# Substitutions in a minibinder against a terminase small subunit

The target is the terminase small subunit from Mycobacteriales, or possibly one domain of it.

Target sequence: MPRGLGTEGQKLWKGIVGEFDLGAEPHKVRILSDACATADVIKRLDDAARKAPLTVKGSMGQEVINPLIAQAQTARGQLAQLLGRLNFAGQDDD

Starting binder: NPPKISISEHPAEYAKVVTKILLAFAPDNAKDDEEFAKIVFSDAIKTIEQTIGYIVDDVKRRQ

Predicted starting complex, target first:
Amino acid sequence: MPRGLGTEGQKLWKGIVGEFDLGAEPHKVRILSDACATADVIKRLDDAARKAPLTVKGSMGQEVINPLIAQAQTARGQLAQLLGRLNFAGQDDD
Amino acid sequence: NPPKISISEHPAEYAKVVTKILLAFAPDNAKDDEEFAKIVFSDAIKTIEQTIGYIVDDVKRRQ
Repeated sequence: MPRGLGTEGQKLWKGIVGEFDLGAEPHKVRILSDACATADVIKRLDDAARKAPLTVKGSMGQEVINPLIAQAQTARGQLAQLLGRLNFAGQDDD
Repeated sequence: NPPKISISEHPAEYAKVVTKILLAFAPDNAKDDEEFAKIVFSDAIKTIEQTIGYIVDDVKRRQ
């Protein structure tokens, strides 16, 4: 298991390698490691955003989406893409 | 404890696990302001649904 993973990263790692054998393939291990790090990023952004409003005031007084929330959504998309890549990584050359 | 399985040989089992994981990461904290959260999270939800669909289609292609 990669060093430096937080709670969500470790949970994701254990959930995948506890059921699936990656065959010690470095490429698959790296994709999973990046996904676990992304899961930790989502958790940190969600925790910070939970303590803040959904919108903040922009420079002209208008309501804008809280940047923490926006970045959390970007990270969710990245997590989805990484887990999809893991499906295709070793055996889906066709 | 069942033996571990290969993702490449058992993509349907992987698709089930990934679906559960991605749905668990759907924005749960959005429940506090439901209407606003739907607007903000629509792109993230769409990406998650597309990825799940793409994996399911790959499973069907491999079968």

All structures and binding effects here are computed estimates that only experiments could confirm.

## Asp33Trp/Phe36Val

The binder's loop residue Asp33 touches target Leu54, and Phe36, in helix 2, rests against target Leu54, Thr55 and Ile65. With both substitutions, predicted binding gets worse, so the starting design remains the baseline. The mutant cannot be placed reliably on the target. Valine may give too little hydrophobic cover, or tryptophan too much bulk.

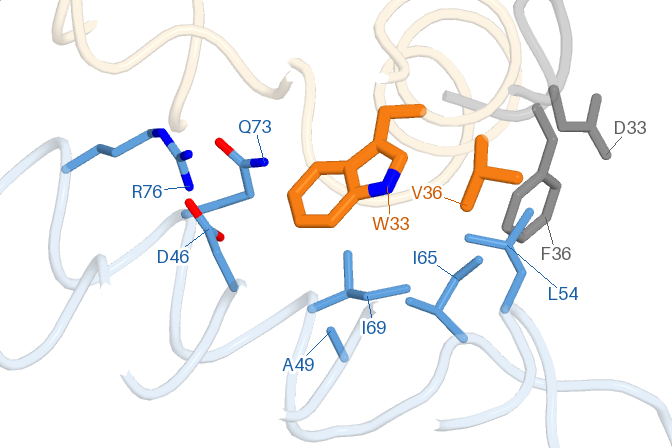
Asp33Trp/Phe36Val near target Leu54, Ile65 and Ile69, with old side chains gray, new ones orange and target residues blue. Only one of the repeated predictions is pictured each time, with dashes for its possible hydrogen bonds; the discussion ignores those that don't recur across predictions.

## Lys4Ala/His10Tyr

Binder Lys4 hydrogen-bonds to the backbone of target Val17 and lies along target Gly18 through Asp21, while His10 grazes target Phe20. This mutant is predicted to be less able to bind and is dropped. No dependable pose emerges. Alanine lacks lysine's reach and charge, a plausible cost, though Tyr10 may contribute.

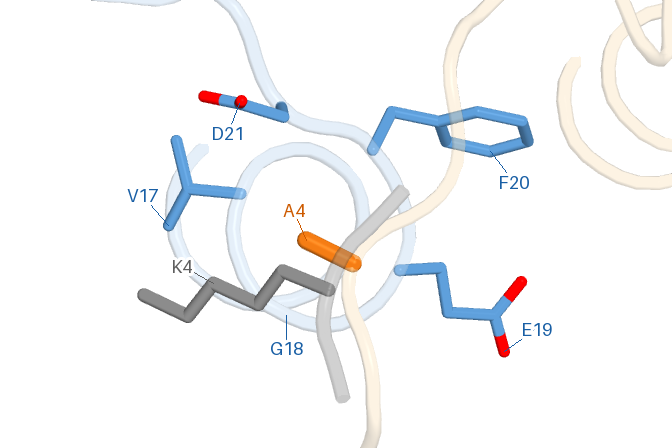
Lys4Ala beside target Val17 through Asp21.

## Ile5Leu

Binder Ile5 forms backbone hydrogen bonds with target Glu19 and Asp21 and touches target Phe20. Where this substitution is made, computed affinity is roughly preserved, and the baseline stands. Leucine keeps all these contacts, probably because the bonds belong to the main chain and the side chains are similar.

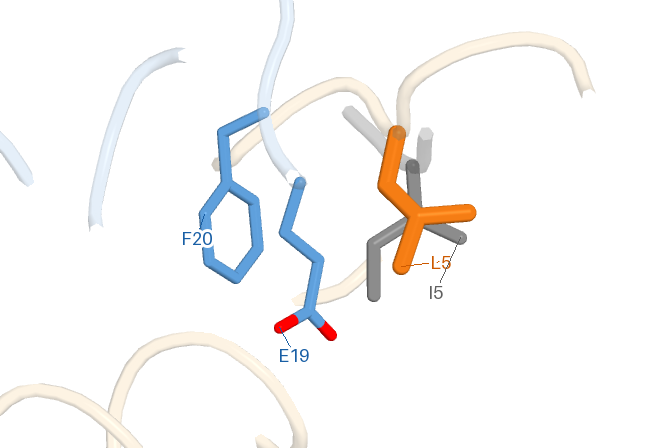
Ile5Leu beside target Glu19 and Phe20.

## Ile7Val/Tyr14Phe

Binder Ile7 and Tyr14 both nestle against target Phe20, Leu86 and Asn87, and Tyr14 hydrogen-bonds to the backbone of target Leu83. With the pair in place, the binder is expected to underperform the baseline, which is kept. Its position on the target becomes uncertain. Valine removes a carbon and phenylalanine a hydroxyl from the same cluster, and either loss could matter.

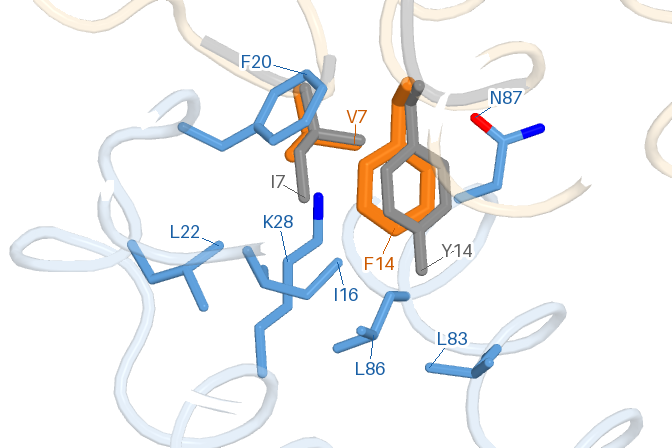
Ile7Val/Tyr14Phe among target Phe20, Leu83, Leu86 and Asn87.

## Tyr14Met/Asn29Ile

Binder Tyr14 supplies both a ring and a hydrogen bond near target Phe20 and Leu83, whereas Asn29 only brushes target Arg50. Set against the baseline, this mutant is a weaker predicted binder and is discarded. It has no trustworthy pose. Methionine offers neither ring nor hydroxyl, but Ile29 could share the blame.

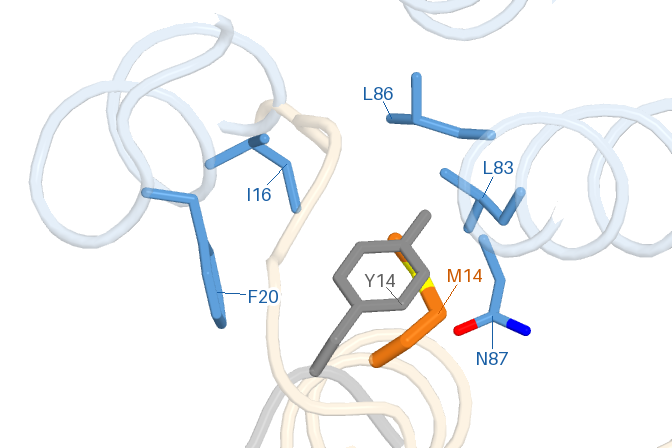
Tyr14Met, overlaid on the baseline pose, near target Phe20, Leu83 and Asn87.

## Tyr14His/Asp58Tyr

Binder Tyr14 touches target Asn87 from helix 1, while Asp58 hydrogen-bonds to it from helix 2 and touches target Phe88. These substitutions reduce predicted binding, so neither is kept. Again the pose is unresolved. Histidine may be too short and polar to stand in for tyrosine, although every Tyr14 replacement has come with a second change.

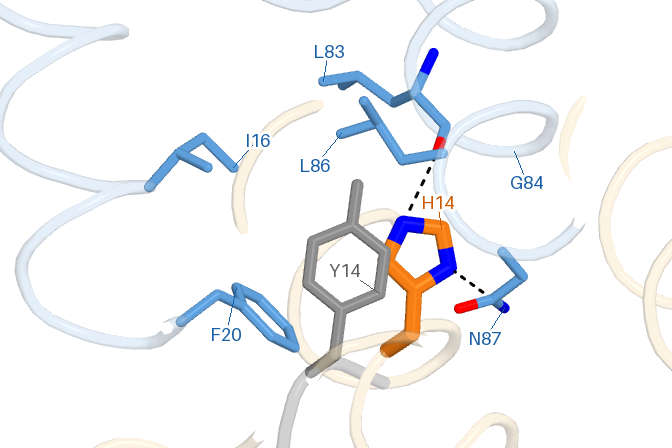
Tyr14His near target Phe20, Leu83, Leu86 and Asn87.

## Lys31Gly

Lys31, in the loop between the binder's helices, has no lasting target contact. With glycine here, predicted binding gets far better, and this mutant becomes the baseline.

Gly31 only skims target Arg50, but the binder repositions. Its Ser8, Tyr14 and Val17 gain contacts with target Ala89, Ile16 and Glu19, respectively, while its Val18, Leu22 and Phe25 each lose one. Glycine may allow a more favorable turn, and removing a positive charge near target Arg50 may also help.

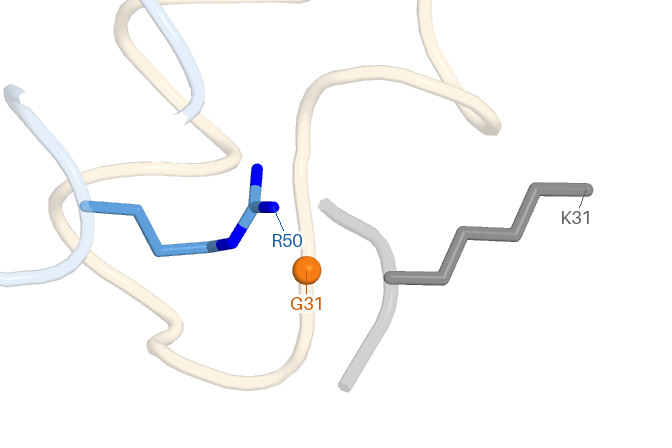
Lys31Gly near target Arg50, with the earlier binder overlaid on the mutant's pose.

## Ile21Leu/Asp43Pro

Binder Ile21 sits against target Leu12, Gly15 and Ile16, and Asp43 touches target Gln73 and forms a salt bridge with target Arg76. The mutant is predicted to be far less able to bind and is set aside. Leu21 keeps the same partners, but Pro43 loses its contacts and the pose moves. Proline is the likelier cause, since it removes the salt bridge and can distort helix 2, but it is not tested alone.

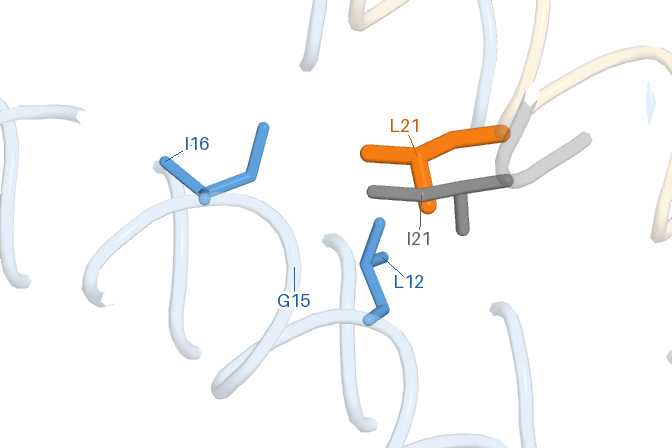
Ile21Leu against target Leu12, Gly15 and Ile16.

## Asp58Asn

In the current baseline, binder Asp58 leans on target Phe88. Where it becomes asparagine, computed affinity falls sharply, and the baseline is unchanged. Asn58 keeps that contact and adds a hydrogen bond to target Asn87. However, the binder shifts and loses the Ser8, Tyr14 and Val17 contacts that came with Gly31. The new bond may accompany a less favorable overall fit.

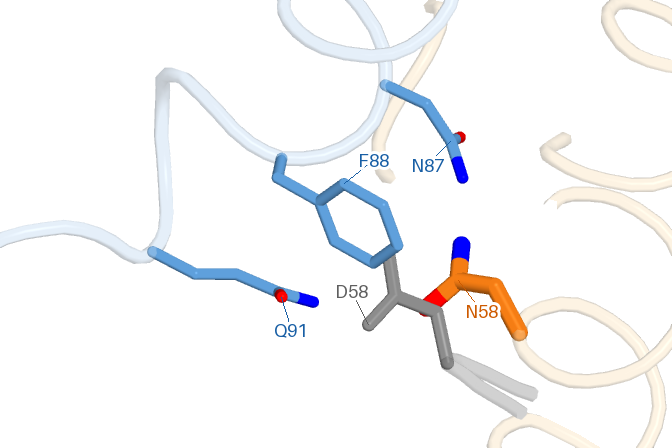
Asp58Asn near target Asn87, Phe88 and Gln91, with the baseline binder overlaid on the mutant's pose.

## Pro27Ala/Asp58Asn

Binder Pro27, in helix 1, now has no persistent target contact, and Asp58 touches target Phe88. With both replaced, the binder is predicted to outbind the baseline, and both substitutions are carried forward alongside Gly31.

Asn58 still meets target Phe88 but hydrogen-bonds to the backbone of target Gly84, and binder Ile7 gains a backbone hydrogen bond with target Asn87. Ala27 stays out of contact, yet it is all that separates this mutant from the previous one. Removing proline may relax helix 1 and let Asn58 settle differently. Whether Ala27 would help alone is unknown.

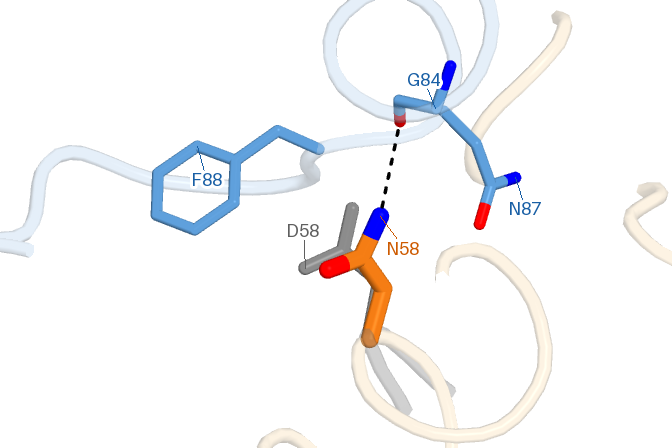
Asp58Asn near target Gly84, Asn87 and Phe88.

## Phe36Ile/Ile39Glu

Binder Phe36 now spans target Asp46, Ala49, Arg50 and Leu54, and Ile39 touches target Leu54 and Ile69. Against the baseline, this mutant is a weaker predicted binder and is not kept. Ile36 reaches only target Arg50, and Glu39 holds no contact. A smaller side chain and a charged one probably leave this largely nonpolar patch poorly covered.

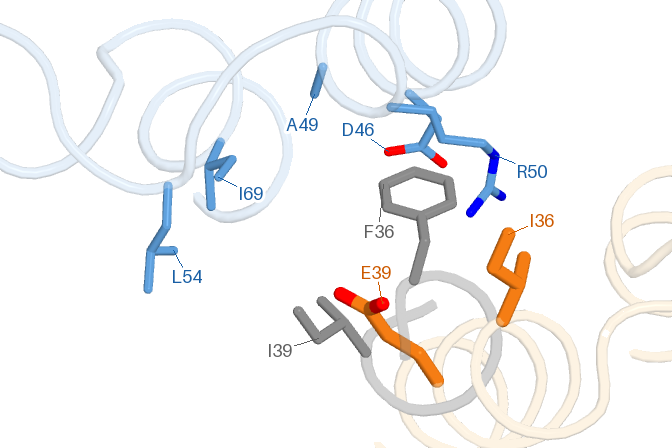
Phe36Ile/Ile39Glu near target Asp46, Ala49, Arg50, Leu54 and Ile69.

## Asn58Leu/Arg61Asn

Binder Asn58 bonds to the backbone of target Gly84 and touches target Phe88, which Arg61 just reaches. The pair reduces predicted binding, so the baseline stays. Leu58 still meets target Phe88, but its side chain cannot hydrogen-bond, and Asn61 falls out of contact. Binder Ile7 also loses its bond with target Asn87. The missing polar links may explain the decline.

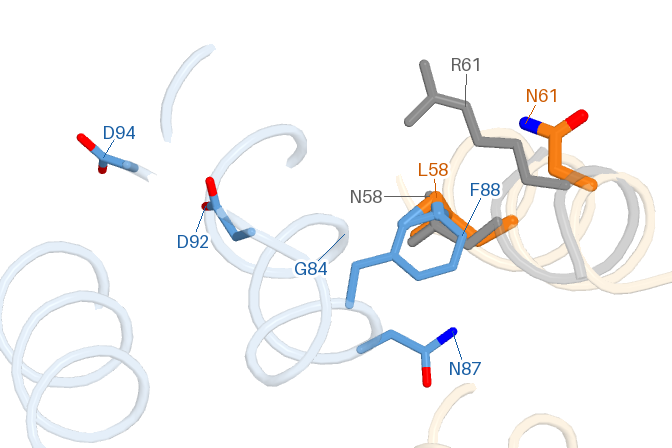
Asn58Leu/Arg61Asn near target Gly84, Asn87 and Phe88.

## Asp57Glu

Binder Asp57, in helix 2, makes no regular target contact. With glutamate here, predicted binding stays about where it was, and the baseline is retained. Glu57 also stays clear of the target, so a longer side chain of the same charge probably matters little.

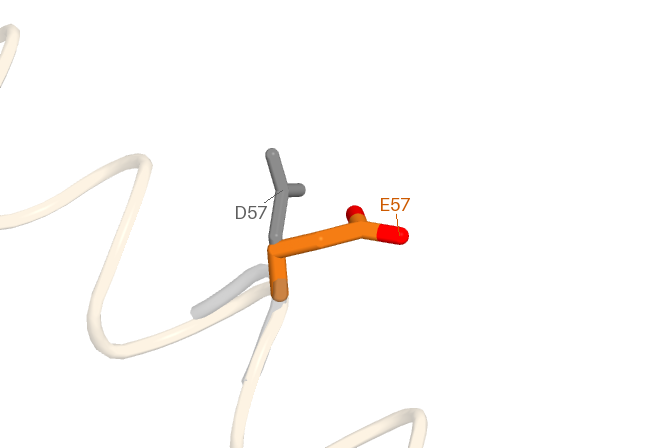
Asp57Glu, with no target residue close enough to draw.

## Ile5Phe

Binder Ile5 pairs its backbone with target Glu19 and Asp21 and contacts target Phe20. The mutant is predicted to be about as able to bind, and it does not replace the baseline. Phe5 keeps only the bond to target Asp21. The contacts do not explain why those losses cost so little.

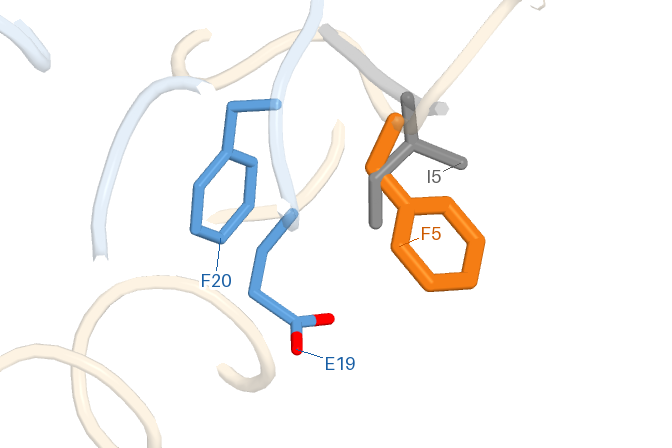
Ile5Phe beside target Glu19 and Phe20.

## Ser6Met/Arg61Met

Binder Ser6 lightly touches target Phe20 and Asp21, and Arg61 grazes target Phe88. Where both become methionine, computed affinity is essentially preserved, and the baseline holds. Both keep their faint contacts, with Met6 also brushing target Glu25. These positions seem too peripheral for added hydrophobic surface to pay.

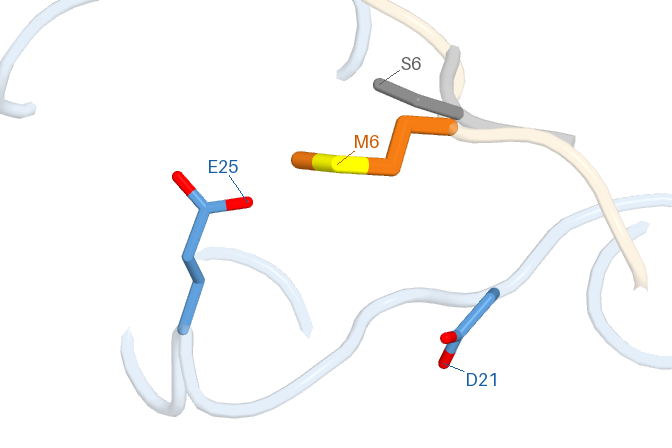
Ser6Met near target Asp21 and Glu25.

## Phe36Met

Binder Phe36 covers target Asp46, Ala49, Arg50 and Leu54. With methionine in place, the binder is expected to underperform the baseline, and phenylalanine stays. Met36 keeps target Asp46 and Arg50 but loses Ala49 and Leu54. This single substitution suggests that the ring's breadth matters, consistent with the valine and isoleucine mutants.

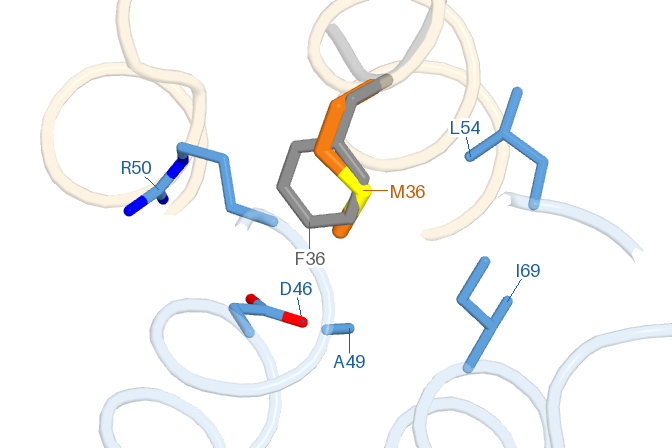
Phe36Met near target Asp46, Ala49, Arg50 and Leu54.

## The final design

The best design carries Pro27Ala/Lys31Gly/Asp58Asn. It is predicted to bind far better than the start, with a confidently modelled interface.

Final binder: NPPKISISEHPAEYAKVVTKILLAFAADNAGDDEEFAKIVFSDAIKTIEQTIGYIVDNVKRRQ

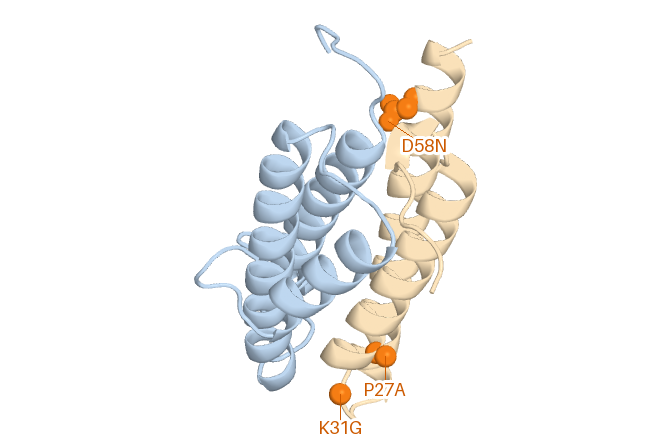
The final complex, with the target pale blue, the binder pale orange and the side chains that differ from the start as orange spheres.

## What the predictions favor

Around target Phe20, Leu83, Leu86 and Asn87, the predictions favor a cluster built from binder Ile7 and Tyr14, whose ring provides packing and whose hydroxyl can reach the target backbone. Nearby, binder Lys4 and the backbone of position 5 hold target Val17 through Asp21. Support for Lys4, Ile7 and Tyr14 comes from double mutants, so their individual weights are uncertain.

Around target Leu54, the predictions favor a broad aromatic side chain at binder position 36 and, less certainly, a nonpolar one at 39. They also favor hydrophobic Ile21 against target Leu12 and Ile16, and an acidic residue at 43 facing target Arg76, though neither is tested alone.

Glycine at binder position 31 gives the large predicted gain with almost no direct contact. Asparagine at 58, bonding to target Gly84, is favored only together with Ala27. Binder positions 5, 6, 57 and 61 accept some variation without benefit. The changes to avoid are shrinking Phe36, trimming the Ile7 and Tyr14 cluster, putting a charge at 39 or proline within helix 2, and judging a substitution by one new hydrogen bond when the whole pose moves.